Reshaping a helical minibinder against a bacterial lysozyme inhibitor

The target was a membrane-bound inhibitor of c-type lysozyme from Hyphomicrobiales: MSFRLLSRLSTAVSLLLLPAIAEAKLARCFTTSDGYYDCDFRATDKDGSFEISAKRKPRYILVMEEPGLASAFVNLGTDRNVSLPGKFKRNKQDLACWFNDESRTRICAW

The starting design was a 70-residue minibinder: SPEEEAEAILREVRREAKKMTLEELLDAMAIVSNATKALAREKEPDEGLISLLIRIFNILFKEHRRKAAQ

A model of the two together, with the target as the first chain:
């Protein structure tokens, strides 16, 4: 087995094993807690789960349970995530927004 | 009345939350969130109690934000 072939296969396998890290992108956020602000948006899976964060703002994590329905967590600057009570439903008139009817909390990322 | 009782509880929660540390507030938020989740899974969930717990969570969250900003 030639040394060049093994080297090319090793390089190709290594590139395939690199984690698919979703890059954060600039977005415009709204949350009930903080109003409108510029934020970082990062997709966390292929099902539409995501995180939003900004300096001096809570980090919010939305985890899709099914299309249009999410559980949410908040990180307040510690090593802990706290589950937000209730469920977030996607707004059909603005697909960037999620609303929790129980807590009256809105989270949007444009 | 049930709403008068709820408002009295919330007034007490606001008073107590101001005395709590950031760590105590996080612990309380986690306890309340877990209790809310457990109640929501019951066969016939107590919607009034669930609503009260969510209102308590919001008070604790708001106080944590206020203290952390100081």
């Amino acid at each position: 087995m030639s040394f060049r072939l093994l080297s090319r296969l090793s390089t190709a396998v290594s590139l395939l094993l690199l984690p698919a890290i979703a890059e954060a992108k600039l977005a415009r956020c709204f949350t009930t807690s903080d109003g409108y602000y510029d934020c970082d948006f990062r997709a966390t899976d292929k099902d539409g789960s995501f995180e939003i964060s900004a300096k001096r703002k809570p980090r919010y994590i939305l985890v899709m349970e099914e299309p249009g329905l999410a559980s949410a967590f908040v990180n307040l600057g510690t090593d802990r995530n706290v589950s937000l009570p209730g469920k977030f439903k996607r707004n059909k008139q603005d697909l960037a927004c999620w609303f929790n009817d129980e807590s009256r909390t809105r989270i949007c990322a444009w | 009345s049930p709403e008068e009782e709820a408002e009295a509880i919330l007034r007490e929660v606001r008073r107590e939350a101001k005395k709590m540390t950031l760590e105590e507030l996080l612990d309380a938020m986690a306890i309340v969130s877990n209790a809310t989740k457990a109640l929501a899974r019951e066969k016939e969930p107590d919607e009034g109690l669930i609503s009260l717990l969510i209102r308590i969570f919001n008070i604790l969250f708001k106080e944590h934000r206020r203290k952390a900003a100081q």

The site centered on a stretch of target loop that included L76, T78, R80, V82, S83, L84 and P85, with S33, D34 and P58 to one side and E102 and S103 to the other. The binder met it with its second helix (L26, D27, M29, S33, T36) and its third (I54, F57, F61, H64, R65).

Every structure and binding effect here came from computation, not experiment. Each candidate made one change to the reference, meaning the best design up to that point.

1. The model suggested that K37N, in the binder's second helix, left affinity higher than before. The lysine had no stable partner, whereas the shorter asparagine hydrogen-bonded to the backbone of target G86. Binder S33 also gained a hydrogen bond and close contact with target S83. A compact polar group seemed well suited to this exposed backbone, and the candidate became the reference.

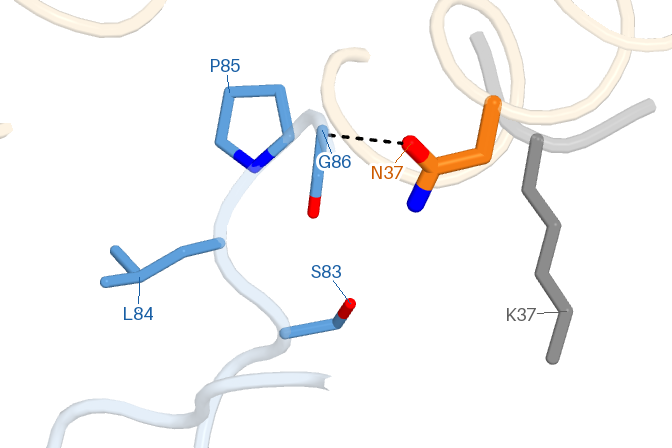
K37N beside target S83, L84, P85 and G86, with the old side chain in gray, the new one in orange and target residues in blue. Dashes in these pictures mark polar contacts in a single prediction; the text follows the consensus of the predictions, so the two can differ.

2. The H64W variant, changed in the third helix, underperformed the reference in predicted binding. Tryptophan kept the histidine's contact with target L76 and added N75. However, binder L26, M29 and S33 lost their packing against target T78, L76 and S83, respectively. The double ring may have been bulky enough to unsettle the neighboring helix.

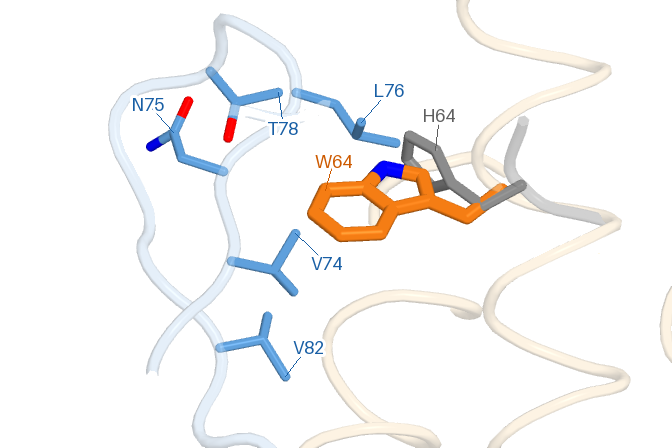
H64W with target V74, N75, L76, T78 and V82.

3. The computed outcome of H64Y was an improvement in target engagement. Like histidine, tyrosine rested against target L76, but its six-membered ring plausibly covered the leucine better without tryptophan's bulk. Binder N34 gained a hydrogen bond to target S83, while binder S33 lost its packing there and binder R65 lost a hydrogen bond to target S33. This became the reference, carrying both K37N and H64Y.

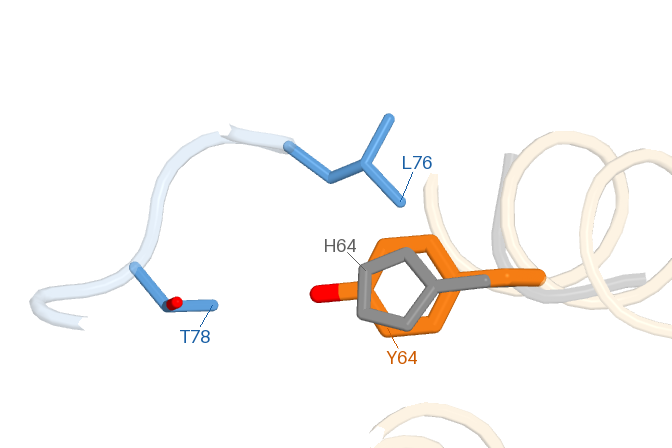
H64Y next to target L76 and T78.

4. With I54M, in the third helix, the modelled grip was about as tight as before. Methionine touched the same target residues as isoleucine: P85, E102 and S103. Binder S33 drew closer to target S83 and P85, and binder N34 lost its bond to S83. One greasy side chain apparently stood in for another, and the reference kept I54.

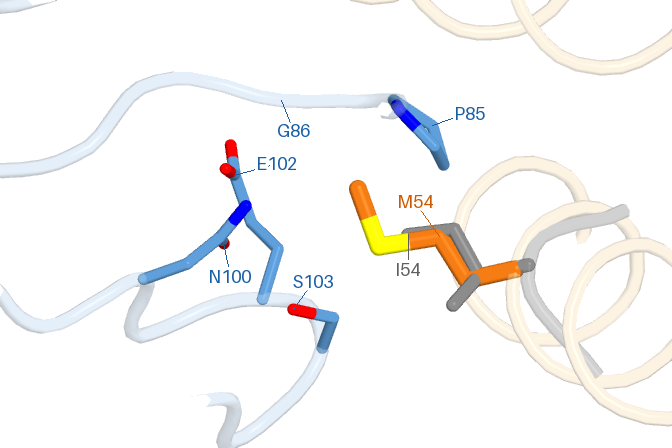
I54M among target P85, G86, N100, E102 and S103.

5. The F61M variant was predicted to bind much like the reference. Phenylalanine, on the third helix, had lain against target V74 and L76. Methionine held on to L76 and traded V74 for P58, while binder M29 gained contact with target V82. A flexible nonpolar chain seemed an adequate substitute for the ring, but it was not adopted.

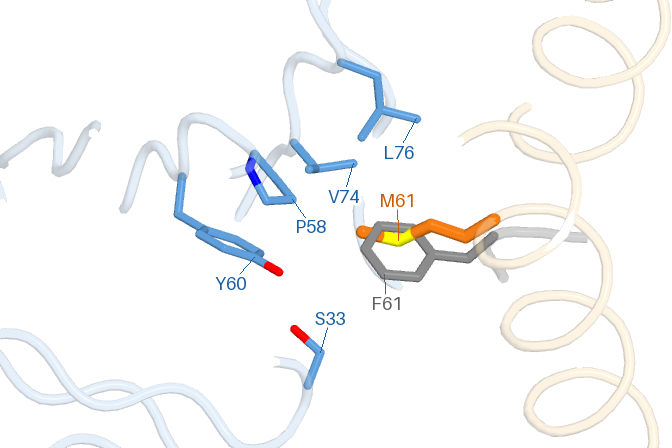
F61M facing target S33, P58, Y60, V74 and L76.

6. For F61H, the model indicated lower affinity than before. Histidine retained target L76 but lost V74 with nothing in exchange, and binder R65 lost its hydrogen bond to the backbone of target R56. Since methionine had also given up V74, the likelier problem was placing a small, polar ring against a hydrophobic patch.

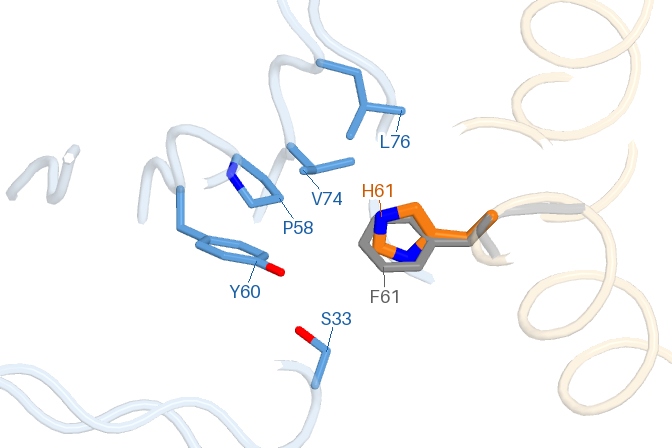
F61H with target S33, P58, Y60, V74 and L76.

7. The predicted binding of Y64F roughly paralleled that of the reference. Phenylalanine leaned on target L76 as tyrosine had, and binder R65 also came into contact with that leucine. Removing the hydroxyl cost nothing evident, which suggested that the ring was tyrosine's useful part. Y64 stayed.

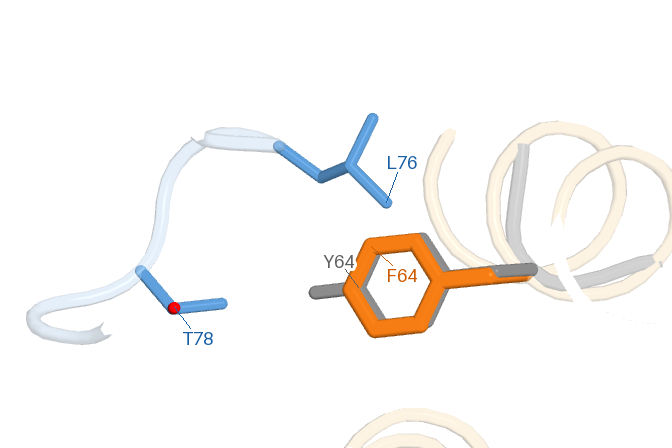
Y64F beside target L76 and T78.

8. The modelled outcome of F57L, in the third helix, was a large loss of engagement. Phenylalanine had spanned target V82, L84 and P85, but leucine reached only P85. Binder S33 and N34 lost hydrogen bonds to target S83, and binder N37 switched from target G86 to S83. New contacts from binder F61 and R65 did not compensate. Leucine was probably too small to fill this central space, so being hydrophobic was not enough.

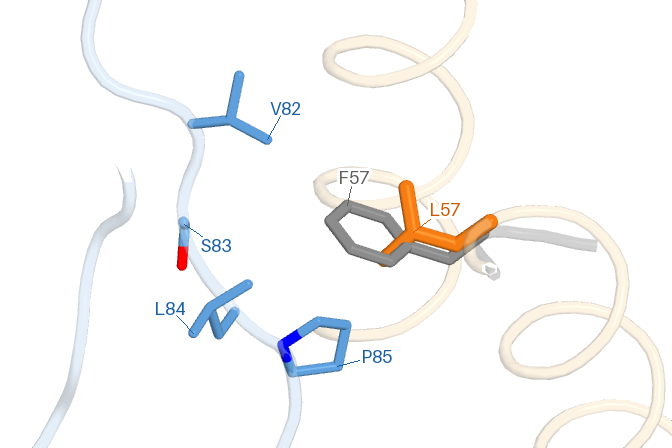
F57L against target V82, S83, L84 and P85.

9. N37D left the predicted grip essentially no tighter or looser. Aspartate, nearly the same shape as asparagine, preserved the hydrogen bond to the backbone of target G86. Binder S33 gained packing with target S83 as binder N34 lost its bond there. A short hydrogen-bond acceptor seemed sufficient, charged or not, and the reference kept N37.

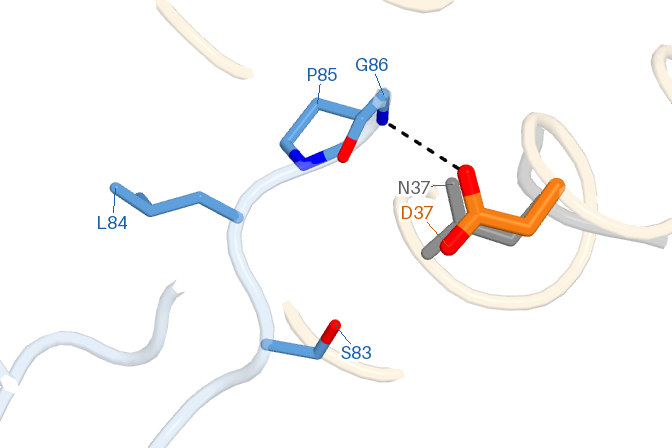
N37D alongside target S83, L84, P85 and G86.

10. The N37W variant was expected to be a far weaker binder than the reference. Tryptophan spread over target P85, G86 and K87 and hydrogen-bonded to S83, but gave up the G86 backbone bond. Binder S33, N34 and R65 each lost a hydrogen bond, and binder E47 came near the like-charged target E102. The big ring probably gained its contacts by displacing a better arrangement.

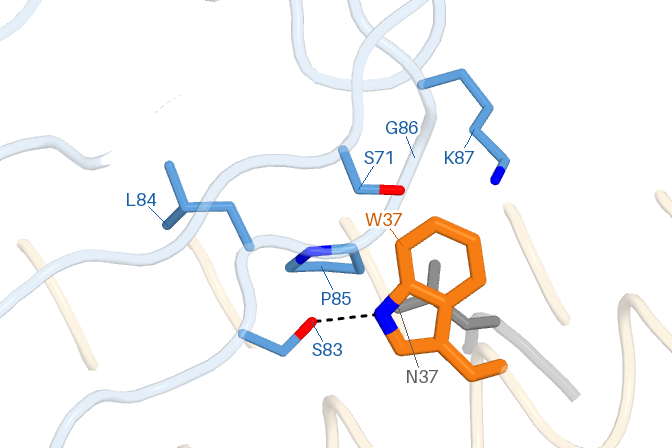
N37W with target S71, S83, L84, P85, G86 and K87.

11. The model put affinity about where it had been after A30E, in the second helix. Alanine had only grazed target R80 and V82. Glutamate formed a salt bridge with R80 and lay against V82, while binder N34 lost its bond to target S83. Binder D27 already paired with that arginine, so another acid may have had little to add. The change was not kept.

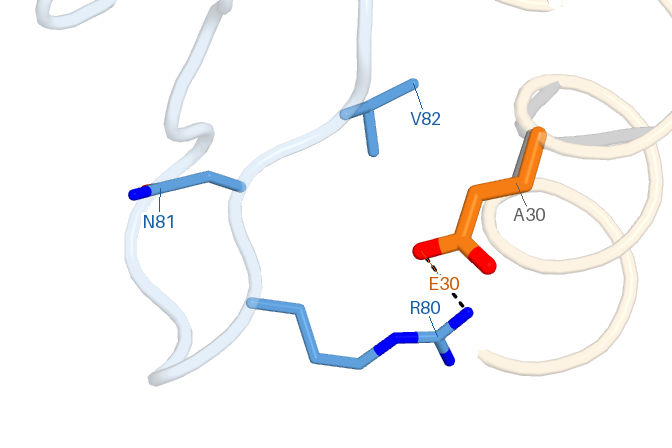
A30E near target R80, N81 and V82.

12. The L26A variant, also changed in the second helix, fell far short of the reference in computed binding. Leucine had touched target T78 and R80, and alanine kept only R80. Binder N34 and R65 lost hydrogen bonds, although binder F61 gained contact with target P58 and Y60, and binder Y64 bonded to the backbone of target L76. A methyl group likely left this end of the interface underfilled.

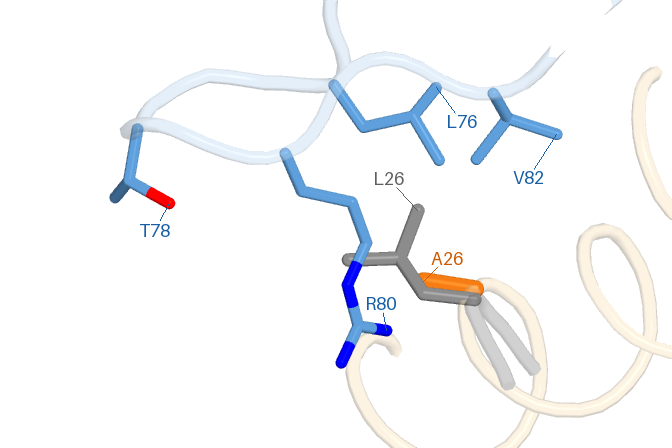
L26A with target L76, T78, R80 and V82.

13. For L26Y, the predicted outcome was little change in engagement. Tyrosine also let go of target T78, but it lay against R80 and V82 and hydrogen-bonded to the backbone of N81. Binder M29 moved from target L76 to V82, binder S33 exchanged a hydrogen bond for packing, and binder D27 lost its salt bridge. Taken with alanine, this suggested that enough bulk mattered more than touching T78 itself. L26 remained.

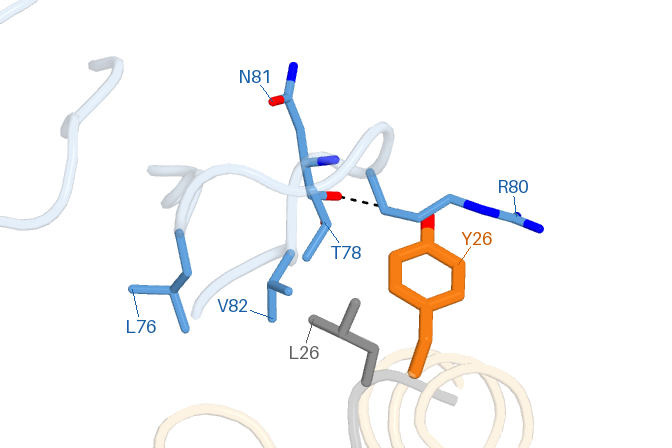
L26Y with target L76, T78, R80, N81 and V82.

14. The computed grip of I54F was much the same as before. The ring kept isoleucine's contacts with target P85, E102 and S103 and extended to G86. Binder S33 picked up target P85, and binder N34 lost its bond to target S83. This position appeared to accept varied hydrophobic shapes without rewarding extra size, so I54 stayed.

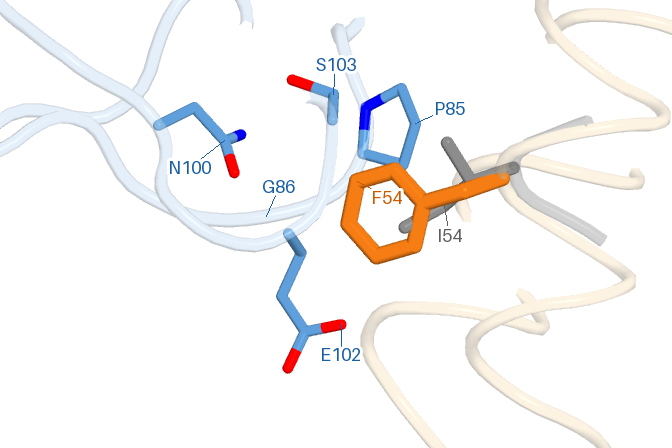
I54F among target P85, G86, N100, E102 and S103.

15. R65M, near the end of the third helix, gave a weaker predicted binder than the reference. Arginine had formed a salt bridge with target D34, hydrogen-bonded to the R56 backbone and rested on P58. Methionine preserved only the P58 contact. Elsewhere, binder L26 reached target V82, and binder E47 approached the like-charged target E102. Methionine could mimic arginine's stalk, but the charged tip was probably what counted.

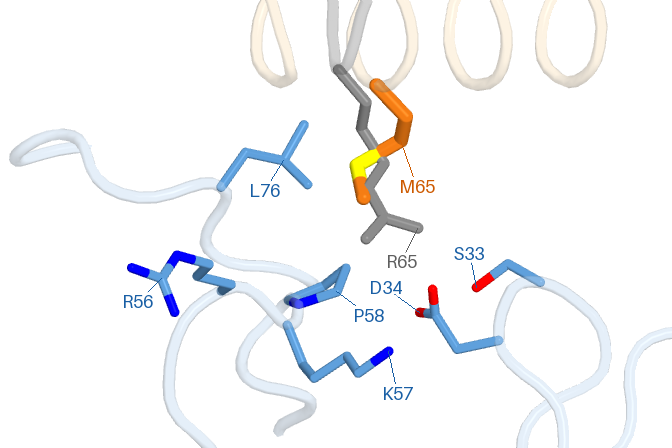
R65M facing target S33, D34, R56, K57, P58 and L76.

16. The model suggested that R65L lowered affinity. Leucine made neither of arginine's polar interactions and merely brushed target S33, P58 and L76, though binder L26 again gained target V82. Together, the two nonpolar replacements pointed to a need for a long, positive hydrogen-bond donor here.

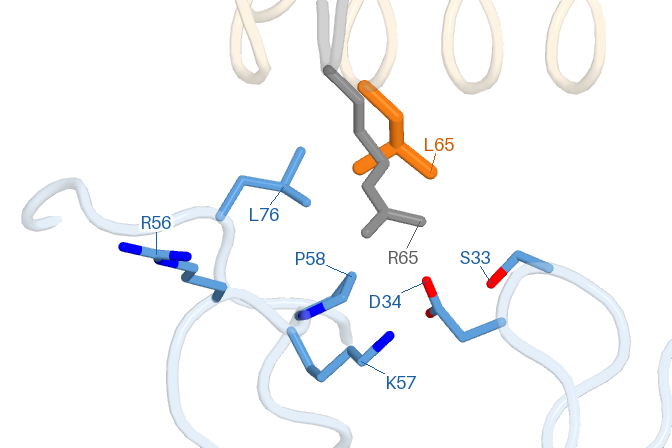
R65L with target S33, D34, R56, K57, P58 and L76.

17. In modelled binding, the D27W variant trailed the reference by a wide margin. Aspartate, on the second helix, had formed a salt bridge with target R80, which tryptophan hardly reached. Binder R65 lost its bond to the target R56 backbone, while binder L26 gained target V82. The missing charge pair probably contributed, but L26Y had shed the same bridge without an overall penalty, so the contacts did not fully explain the size of the drop.

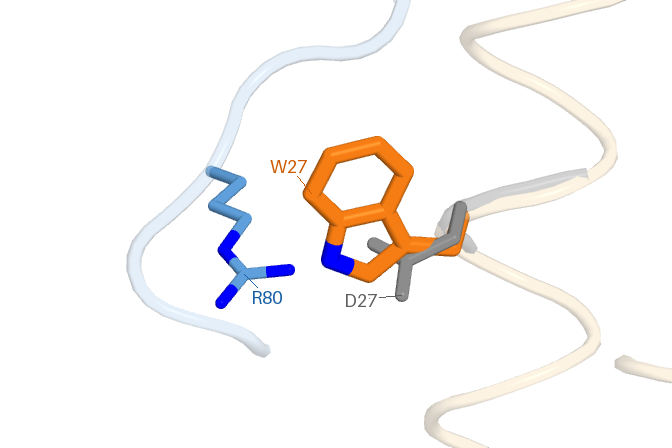
D27W beside target R80.

18. The predicted outcome of F57Q was a large loss of engagement. The model could not place this binder on the target with confidence, so there were no reliable new contacts to compare. A polar amide was presumably a poor replacement for the ring that had covered target V82, L84 and P85.

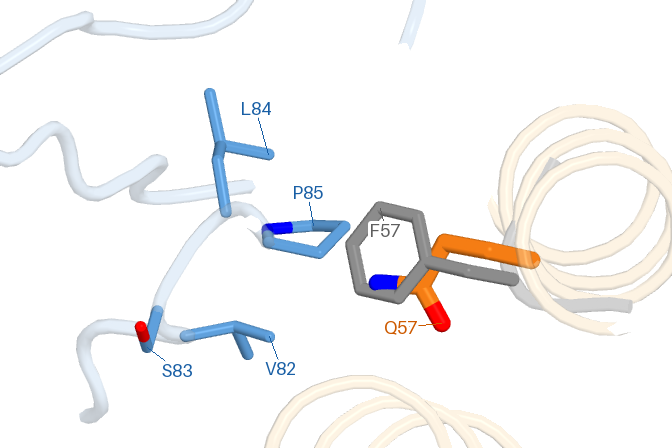
F57Q with target V82, S83, L84 and P85.

19. S33G, in the binder's second helix, left the expected grip about unchanged. Serine had hydrogen-bonded to both the side chain and backbone of target S83, whereas glycine only skimmed S83 and P85. Binder N37 gained a bond to the target L84 backbone and contact with P85, and binder L26 reached target V82. These gains may have offset the loss, and the reference kept its serine.

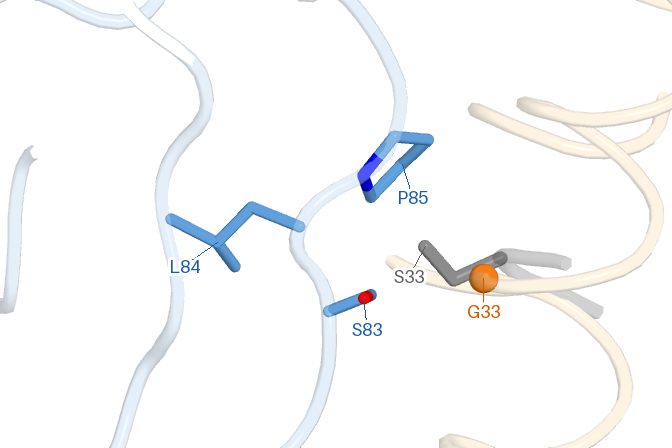
S33G next to target S83, L84 and P85.

The best design overall was candidate 3, combining K37N and H64Y. It had a confidently modelled interface and was predicted to bind far better than the starting design: SPEEEAEAILREVRREAKKMTLEELLDAMAIVSNATNALAREKEPDEGLISLLIRIFNILFKEYRRKAAQ

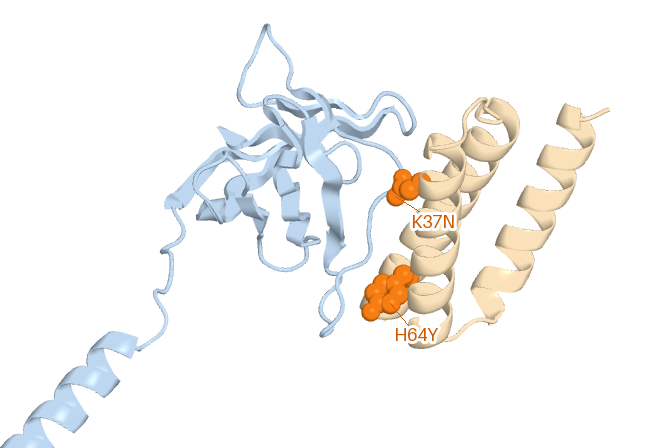
The whole final complex, with the target in pale blue, the binder in pale orange and the side chains that differ from the start as orange spheres.

For this target, the predictions favored a well-filled hydrophobic center. Binder position 57 did best with phenylalanine across target V82, L84 and P85, and position 26 needed a substantial side chain, leucine or tyrosine, near target R80. Around target L76, the favored residues were phenylalanine or methionine at binder position 61 and tyrosine or phenylalanine at 64. Position 54 accepted each hydrophobic residue tried.

Around that center, the predictions favored well-placed polar groups: asparagine or aspartate at binder position 37 for the target G86 backbone, arginine at 65 for target D34 and the R56 backbone, and aspartate at 27 opposite target R80. The hydrogen bonds from binder S33 and N34 to target S83 looked more dispensable, and an added salt bridge from position 30 brought no clear gain.

The changes to avoid, on these predictions, were shrinking binder position 26 or 57, putting polar residues at 57 or 61, making 65 nonpolar, and introducing tryptophan at 27, 37 or 64.